# Fitting a minibinder to an XRE family regulator

A tryptophan near the end of the target chain offers a binder both a broad aromatic face and a hydrogen-bond donor. Around it lies a hydrophobic patch with charged edges. The target is a putative XRE family transcriptional regulator from Termititenax aidoneus, possibly a single domain of it, and the starting design was a helical minibinder of 94 residues.

Target sequence: MSRSERVKEEFGLKYDAKDIGAYIHKLRIAQKMSQYQLARCSGIGESVLMHTEKGSREPRLNTLLKIIDGLDMLPAEFWAEFN

Starting design: MSEEERERDEMLEEEFLDLLAFMKRSFEKYKRRKGVDLPESQLFKVIDAMFANLQLYMILDLLEELKGTEAYKKYRGEAEEIERIVREILRRRA

Structure prediction before any mutation:
């Protein structure tokens, strides 16, 4: 069980990797960034970002934080419209 | 220590160091965007303003896993301060 899955179960949080991935995609497109550009700005592999956006891989905490940085957002801004 | 245990400990240390770096960058970004000069003593306010409950719980889970590693011994002060702040924020939001 991944860390995120354990946290979600322990604290009753309801979302999955596809929800986070779709949200990242939405924000990236809103900023007119390619996956290549966001991956470079985030300091992660383009494959990592692709799988994260598709929801086929739930990001580790540090990967998620790097993506938020790559979008040049404060964490509070990132989560503001995430349901 | 087995190779698997060493690799896990190194991954946990990397995640913790990435968290610290992220918090520092977020602190500076917050100050810049709000047009304020905040001393580090206001770290509680910055963390409270910046992180959703999910991230705060993920931080606590990382810190718990870190406790079993040699990296925790090196970073005990920082880890304990972050844990204290995160738990207080979550308590206040409850």
């Amino acid at each position: 069980m991944s860390r995120s899955e354990r946290v979600k179960e322990e604290f009753g949080l309801k979302y999955d990797a596809k929800d986070i991935g779709a949200y990242i995609h939405k924000l990236r497109i809103a900023q007119k960034m390619s996956q290549y550009q966001l991956a470079r700005c985030s300091g992660i592999g383009e494959s990592v970002l692709m799988h994260t956006e598709k929801g086929s891989r739930e990001p580790r905490l540090n990967t998620l934080l790097k993506i938020i940085d790559g979008l040049d957002m404060l964490p509070a801004e990132f989560w503001a419209e995430f349901n | 220590m087995s190779e698997e245990e060493r690799e896990r400990d190194e991954m946990l240390e990397e995640e913790f160091l990435d968290l610290l770096a992220f918090m520092k960058r977020s602190f500076e970004k917050y100050k810049r965007r709000k047009g304020v000069d905040l001393p580090e003593s206001q770290l509680f306010k910055v963390i409270d303003a910046m992180f959703a409950n999910l991230q705060l719980y993920m931080i606590l889970d990382l810190l718990e896993e870190l406790k079993g590693t040699e990296a925790y011994k090196k970073y005990r002060g920082e880890a304990e301060e972050i844990e204290r702040i995160v738990r207080e924020i979550l308590r206040r939001r409850a």

Every structure and binding outcome described here was computed, not measured.

The binder's first helix laid F22 across target L65, I68, D69 and P75, flanked by salt bridges. Its third helix ran from target W79 toward V7 and R3. Each variant was compared with the best design so far, called the parent.

## E15→W/F51→L

E15→W/F51→L was predicted to destabilize the complex severely. In the parent, binder E15 formed a salt bridge with target R3, and binder F51 rested against target P75. The variant had no reliable pose. Either the exchange of a charge for a bulky ring or the smaller side chain at 51 could have been responsible.

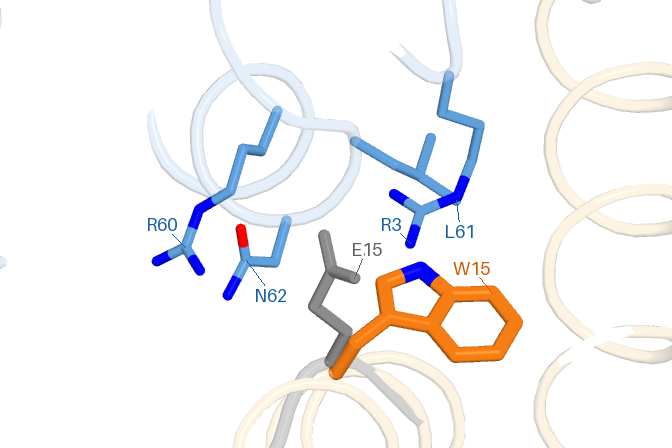
E15→W laid onto the parent's pose near target R3, R60, L61 and N62, with the old side chain gray, the new one orange and target residues blue. Throughout, dashed lines are the polar contacts of just the one model drawn; the discussion ignores those that don't recur across predictions.

## D61→S

D61→S left predicted binding essentially unchanged. The aspartate, on the third helix, had touched target V7 and paired with R3 and R6, whereas serine only leaned on R3. Those salt bridges apparently added little, as is common for pairs exposed to water. The parent stayed.

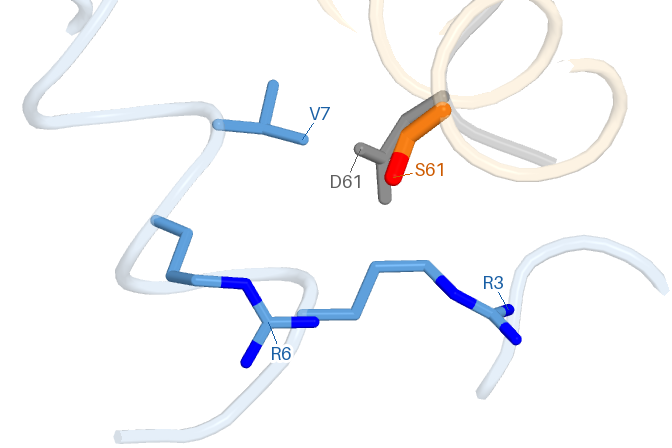
D61→S beside target R3, R6 and V7.

## L19→E/M58→Q

The predicted effect of L19→E/M58→Q was negative. Binder L19 had grazed target L65, while binder M58 lay against target V7 and L61. No dependable pose emerged. Both substitutions put polar groups beside hydrophobic surface, where shedding water is costly, but their effects could not be separated.

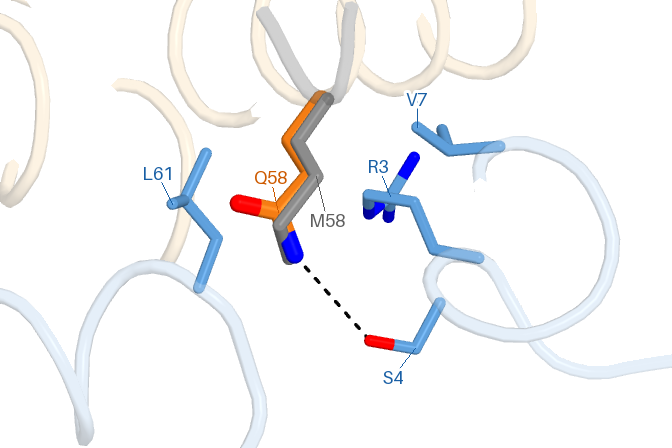
M58→Q with target R3, S4, V7 and L61.

## E15→Q/D18→E/D61→A

E15→Q/D18→E/D61→A made no appreciable difference to predicted binding. Binder Q15 lost the salt bridge to target R3, and A61 made no lasting contact. Binder E18 preserved the aspartate's hydrogen bond to target N62 and salt bridge to K66, suggesting that either acid can serve there. The variant was not adopted.

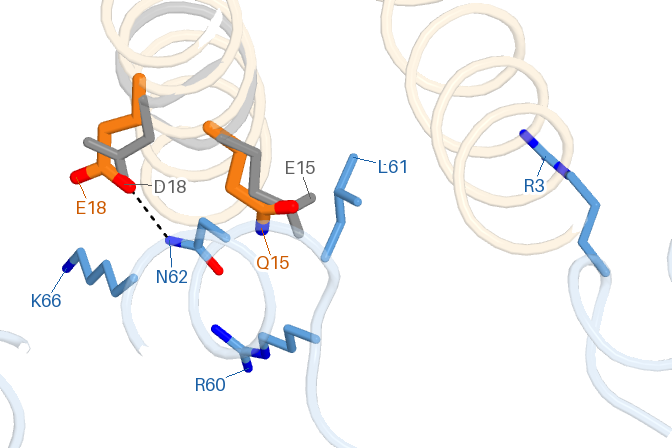
D18→E and E15→Q near target R3, R60, L61, N62 and K66.

## Q55→K

On its own, Q55→K was predicted to impair binding sharply. The glutamine, early in the third helix, had pressed against target W79 and hydrogen-bonded to it. With lysine, the binder could not be placed with confidence. A long, charged side chain probably fits poorly in this largely hydrophobic spot.

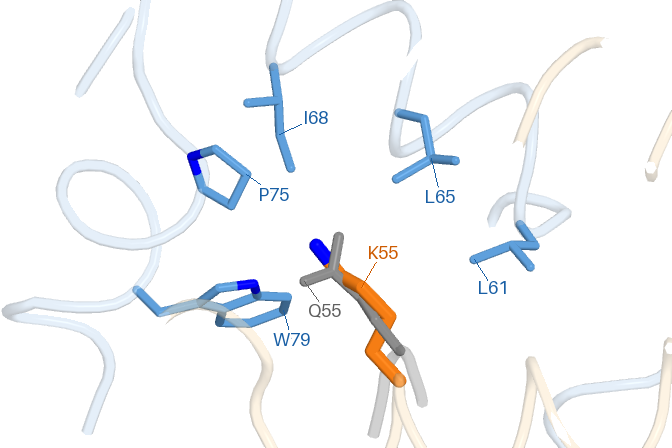
Q55→K among target L61, L65, I68, P75 and W79.

## M11→L/D61→E

For M11→L/D61→E, the predicted effect was neutral, and the parent was retained. Binder M11 had rested on target R60, which leucine only brushed. Binder E61 still touched target R3 and V7, but lost the salt bridges and approached the like charge of target E10. Position 61 again appeared tolerant.

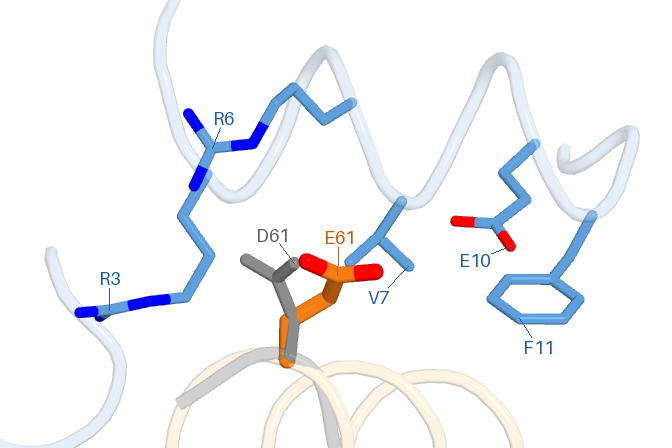
D61→E with target R3, R6, V7, E10 and F11.

## Q55→G/Y57→H

Q55→G/Y57→H was predicted to stabilize the complex and became the parent. Glycine gave up the hydrogen bond to target W79 and scarcely touched it. Histidine kept the tyrosine's contact with target F11 and added V7. Elsewhere, binder L19 settled against target L65 and binder E65 gained a salt bridge to target R60, while binder F51 left target P75.

Removing the side chain at 55 may have let the helix reseat, although neither substitution was tested alone. The result also suggests that lysine's problem was its bulk or charge more than the missing hydrogen bond.

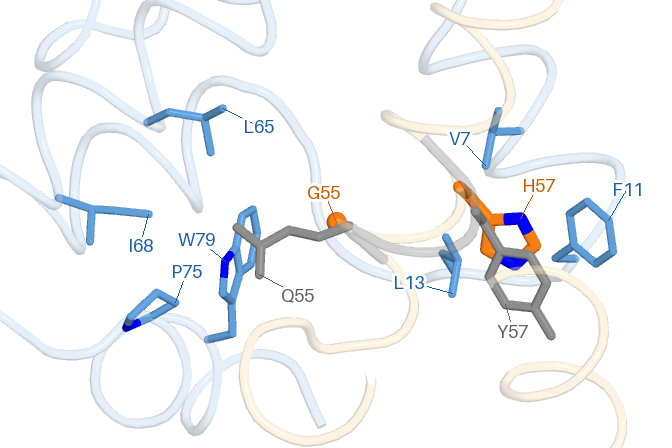
Y57→H and Q55→G with target V7, F11, L13, L65, I68, P75 and W79.

## F22→V/H57→M

F22→V/H57→M was predicted to impair binding. Binder F22 had spanned target L65, I68, D69 and P75, but valine reached only L65. Methionine at 57 extended its contacts to target K8 and L13. Loss of the broad ring at 22 is the likelier cause, though the pairing leaves that unproven.

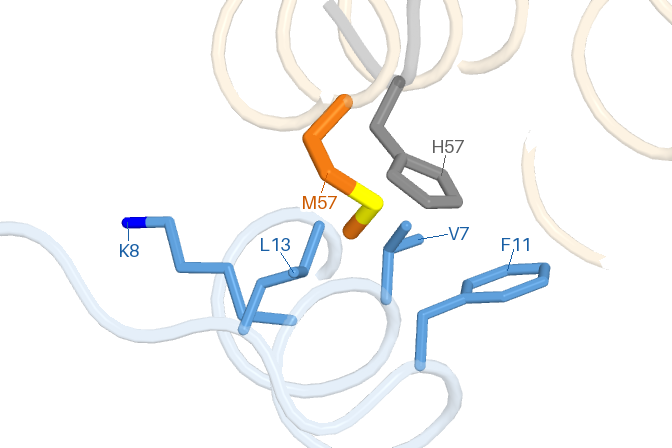
H57→M against target V7, K8, F11 and L13.

## L19→R/K34→G

With L19→R/K34→G, the predicted effect was strongly negative. Binder L19 had been nestled against target L65, and binder K34 just reached target L74. No credible pose remained. Arginine brought charge to a hydrophobic contact, as glutamate had earlier, but glycine may also have loosened the first helix.

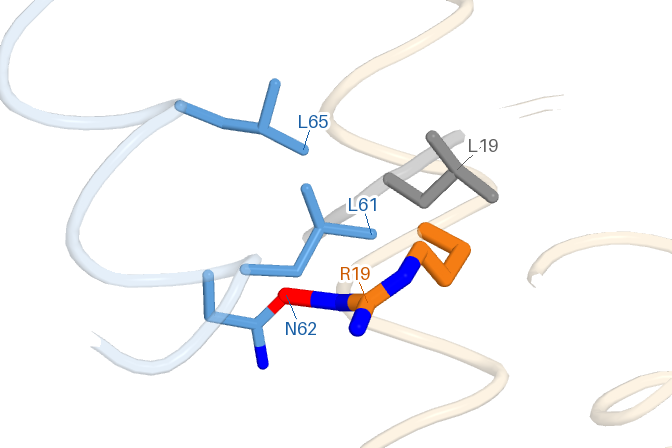
L19→R near target L61, N62 and L65.

## A52→S

Predicted binding held steady with A52→S, which was not kept. Both residues sat against target W79 from the loop before the third helix. Serine is nearly as small as alanine, and its hydroxyl seemed to bring neither benefit nor penalty.

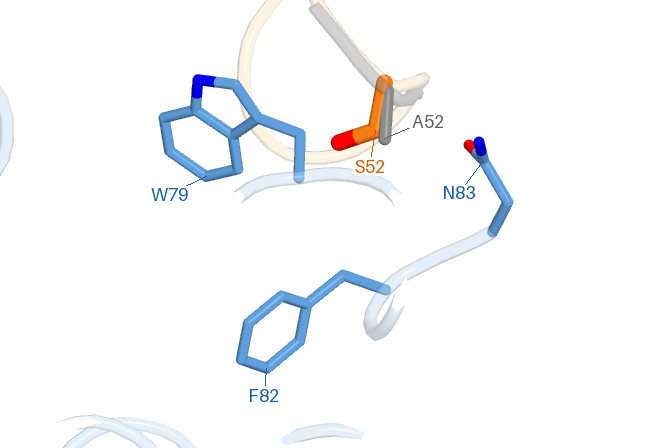
A52→S beside target W79, F82 and N83.

## Y30→N/R33→Q

Y30→N/R33→Q was predicted to destabilize the complex. Both parent residues, late in the first helix, had touched target L74. Binder R33 also hydrogen-bonded to the backbone of target D72 and formed salt bridges with D72 and E77. Neither replacement held a contact, and binder K29 slipped off L74 too. The shorter, neutral amides probably lacked the reach and charge this acidic edge favors.

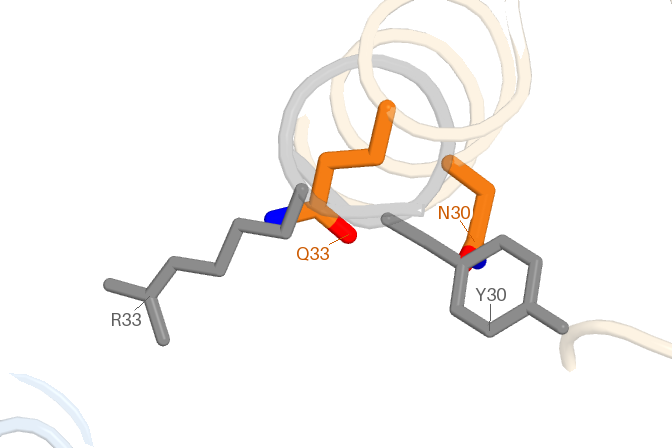
R33→Q and Y30→N, with the old binder laid onto the new pose and no target residue close enough to draw.

## Y30→M/K34→R/E65→F

A large negative effect was predicted for Y30→M/K34→R/E65→F. In the parent, binder Y30 and, faintly, K34 met target L74, while binder E65 bridged target R3 and R60. The variant's pose was unresolved. Phenylalanine cannot replace those salt bridges, but the other substitutions may have contributed.

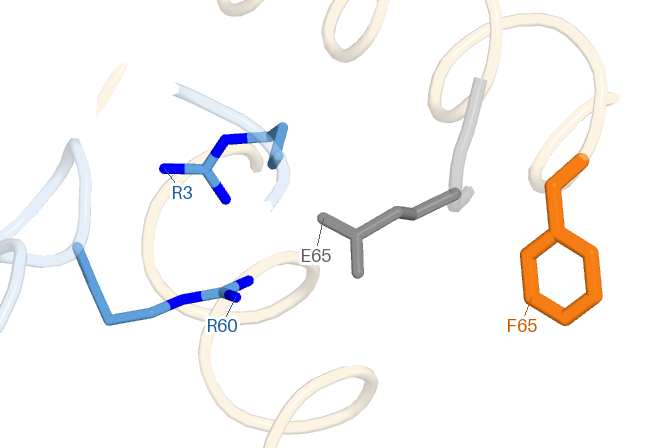
E65→F laid onto the parent's pose near target R3 and R60.

## L62→Q

L62→Q was predicted neither to improve nor to impair binding, so the parent stood. Leucine, on the third helix, had only skimmed target R3 and L61, and glutamine skimmed L61. With so little buried, a polar group presumably cost little.

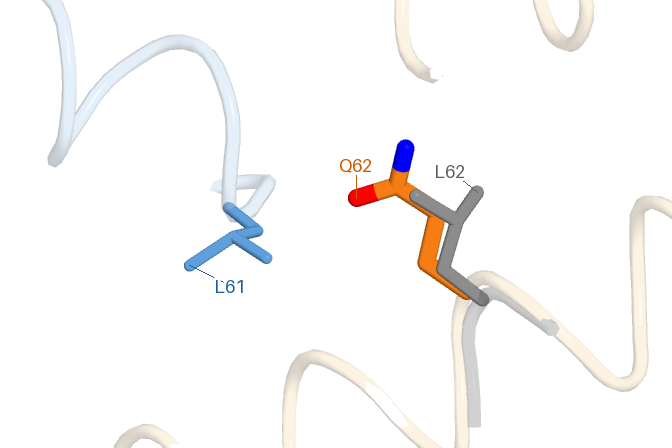
L62→Q next to target L61.

## E65→K

The single substitution E65→K was predicted to impair binding. The glutamate's salt bridges to target R3 and R60 disappeared, and lysine found no stable partner. Binder H57 also lost target V7, and binder D61 lost target R3. A positive charge facing these arginines likely pushed this end of the helix away.

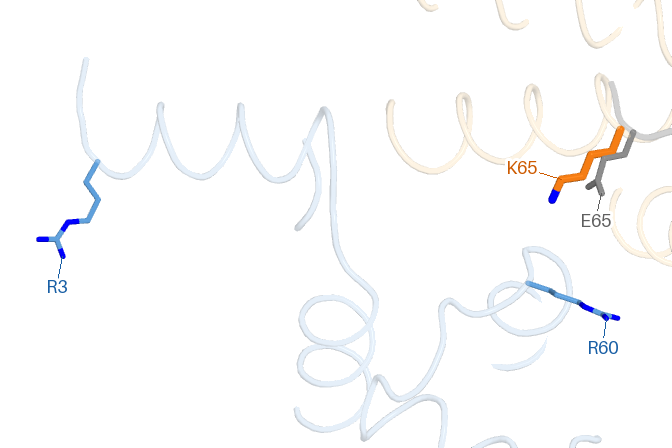
E65→K with target R3 and R60.

## M50→Q/H57→Y/L62→F

M50→Q/H57→Y/L62→F was predicted to improve binding and was carried forward. Binder Q50, on the second helix, kept methionine's contact with target P75 and hydrogen-bonded to the backbone of A76 through both its main chain and its side chain. Binder F62 made firm contact with target L61, which leucine had hardly reached. The restored tyrosine at 57 touched target V7 but no longer F11.

The polar anchor and the larger hydrophobic side chain are both plausible contributors. Tyrosine's return also suggests that histidine was not essential to the earlier gain.

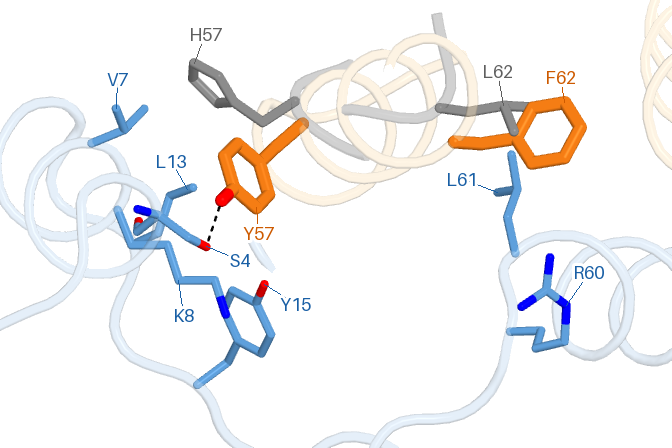
H57→Y and L62→F with target S4, V7, K8, L13, Y15, R60 and L61.

## A71→P

The predicted effect of A71→P was positive, and it became the parent. Neither residue, in the fourth helix, made sustained contact with the target, although binder D18 regained its packing against target N62. The contacts do not explain the gain well. Proline may have stiffened the local backbone.

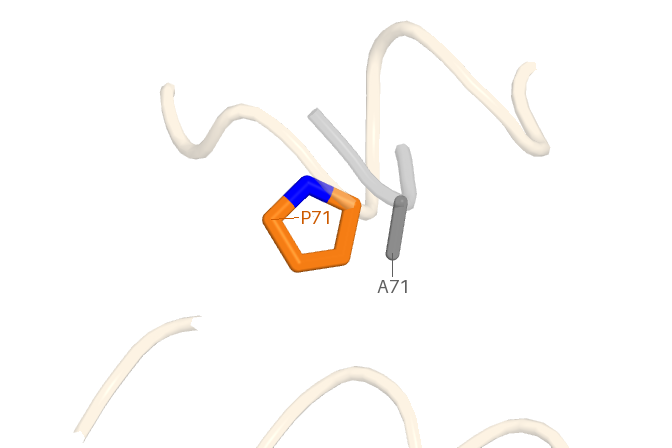
A71→P, with no target residue close enough to draw.

## The final design

The best design carried M50→Q/Q55→G/L62→F/A71→P. It was predicted to bind far better than the start, with a confidently modelled interface.

Final sequence: MSEEERERDEMLEEEFLDLLAFMKRSFEKYKRRKGVDLPESQLFKVIDAQFANLGLYMILDFLEELKGTEPYKKYRGEAEEIERIVREILRRRA

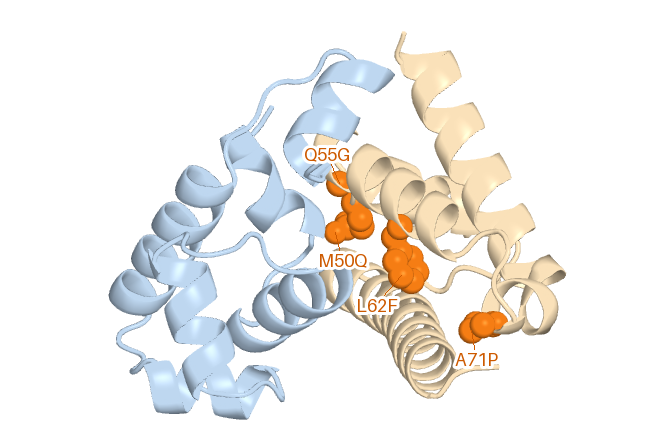
The final complex, with the target pale blue, the binder pale orange and side chains that differ from the start as orange spheres.

## What this target wants

The predictions favor a hydrophobic center. Binder F22 covered target L65, I68 and P75, while binder F51, A52, L54 and M58 gathered around target W79. Binder Y57 met target V7, F11 and L13, and binder F62 met target L61. Glycine at binder position 55 and glutamine at 50, bonded to the target A76 backbone, appeared in favored combinations. Proline at 71 helped on its own, apparently indirectly.

At the edges, the predictions favor complementary charges: binder acids at 18, facing target K66, and at 65, facing target R60, with binder R25, K29 and R33 along target D69, D72 and E77. Binder position 61 was forgiving.

The clearest things to avoid are lysines at binder positions 55 and 65. Evidence from combined substitutions also argues against charge at 19, a polar residue at 58, a small one at 22, and short amides at 30 and 33.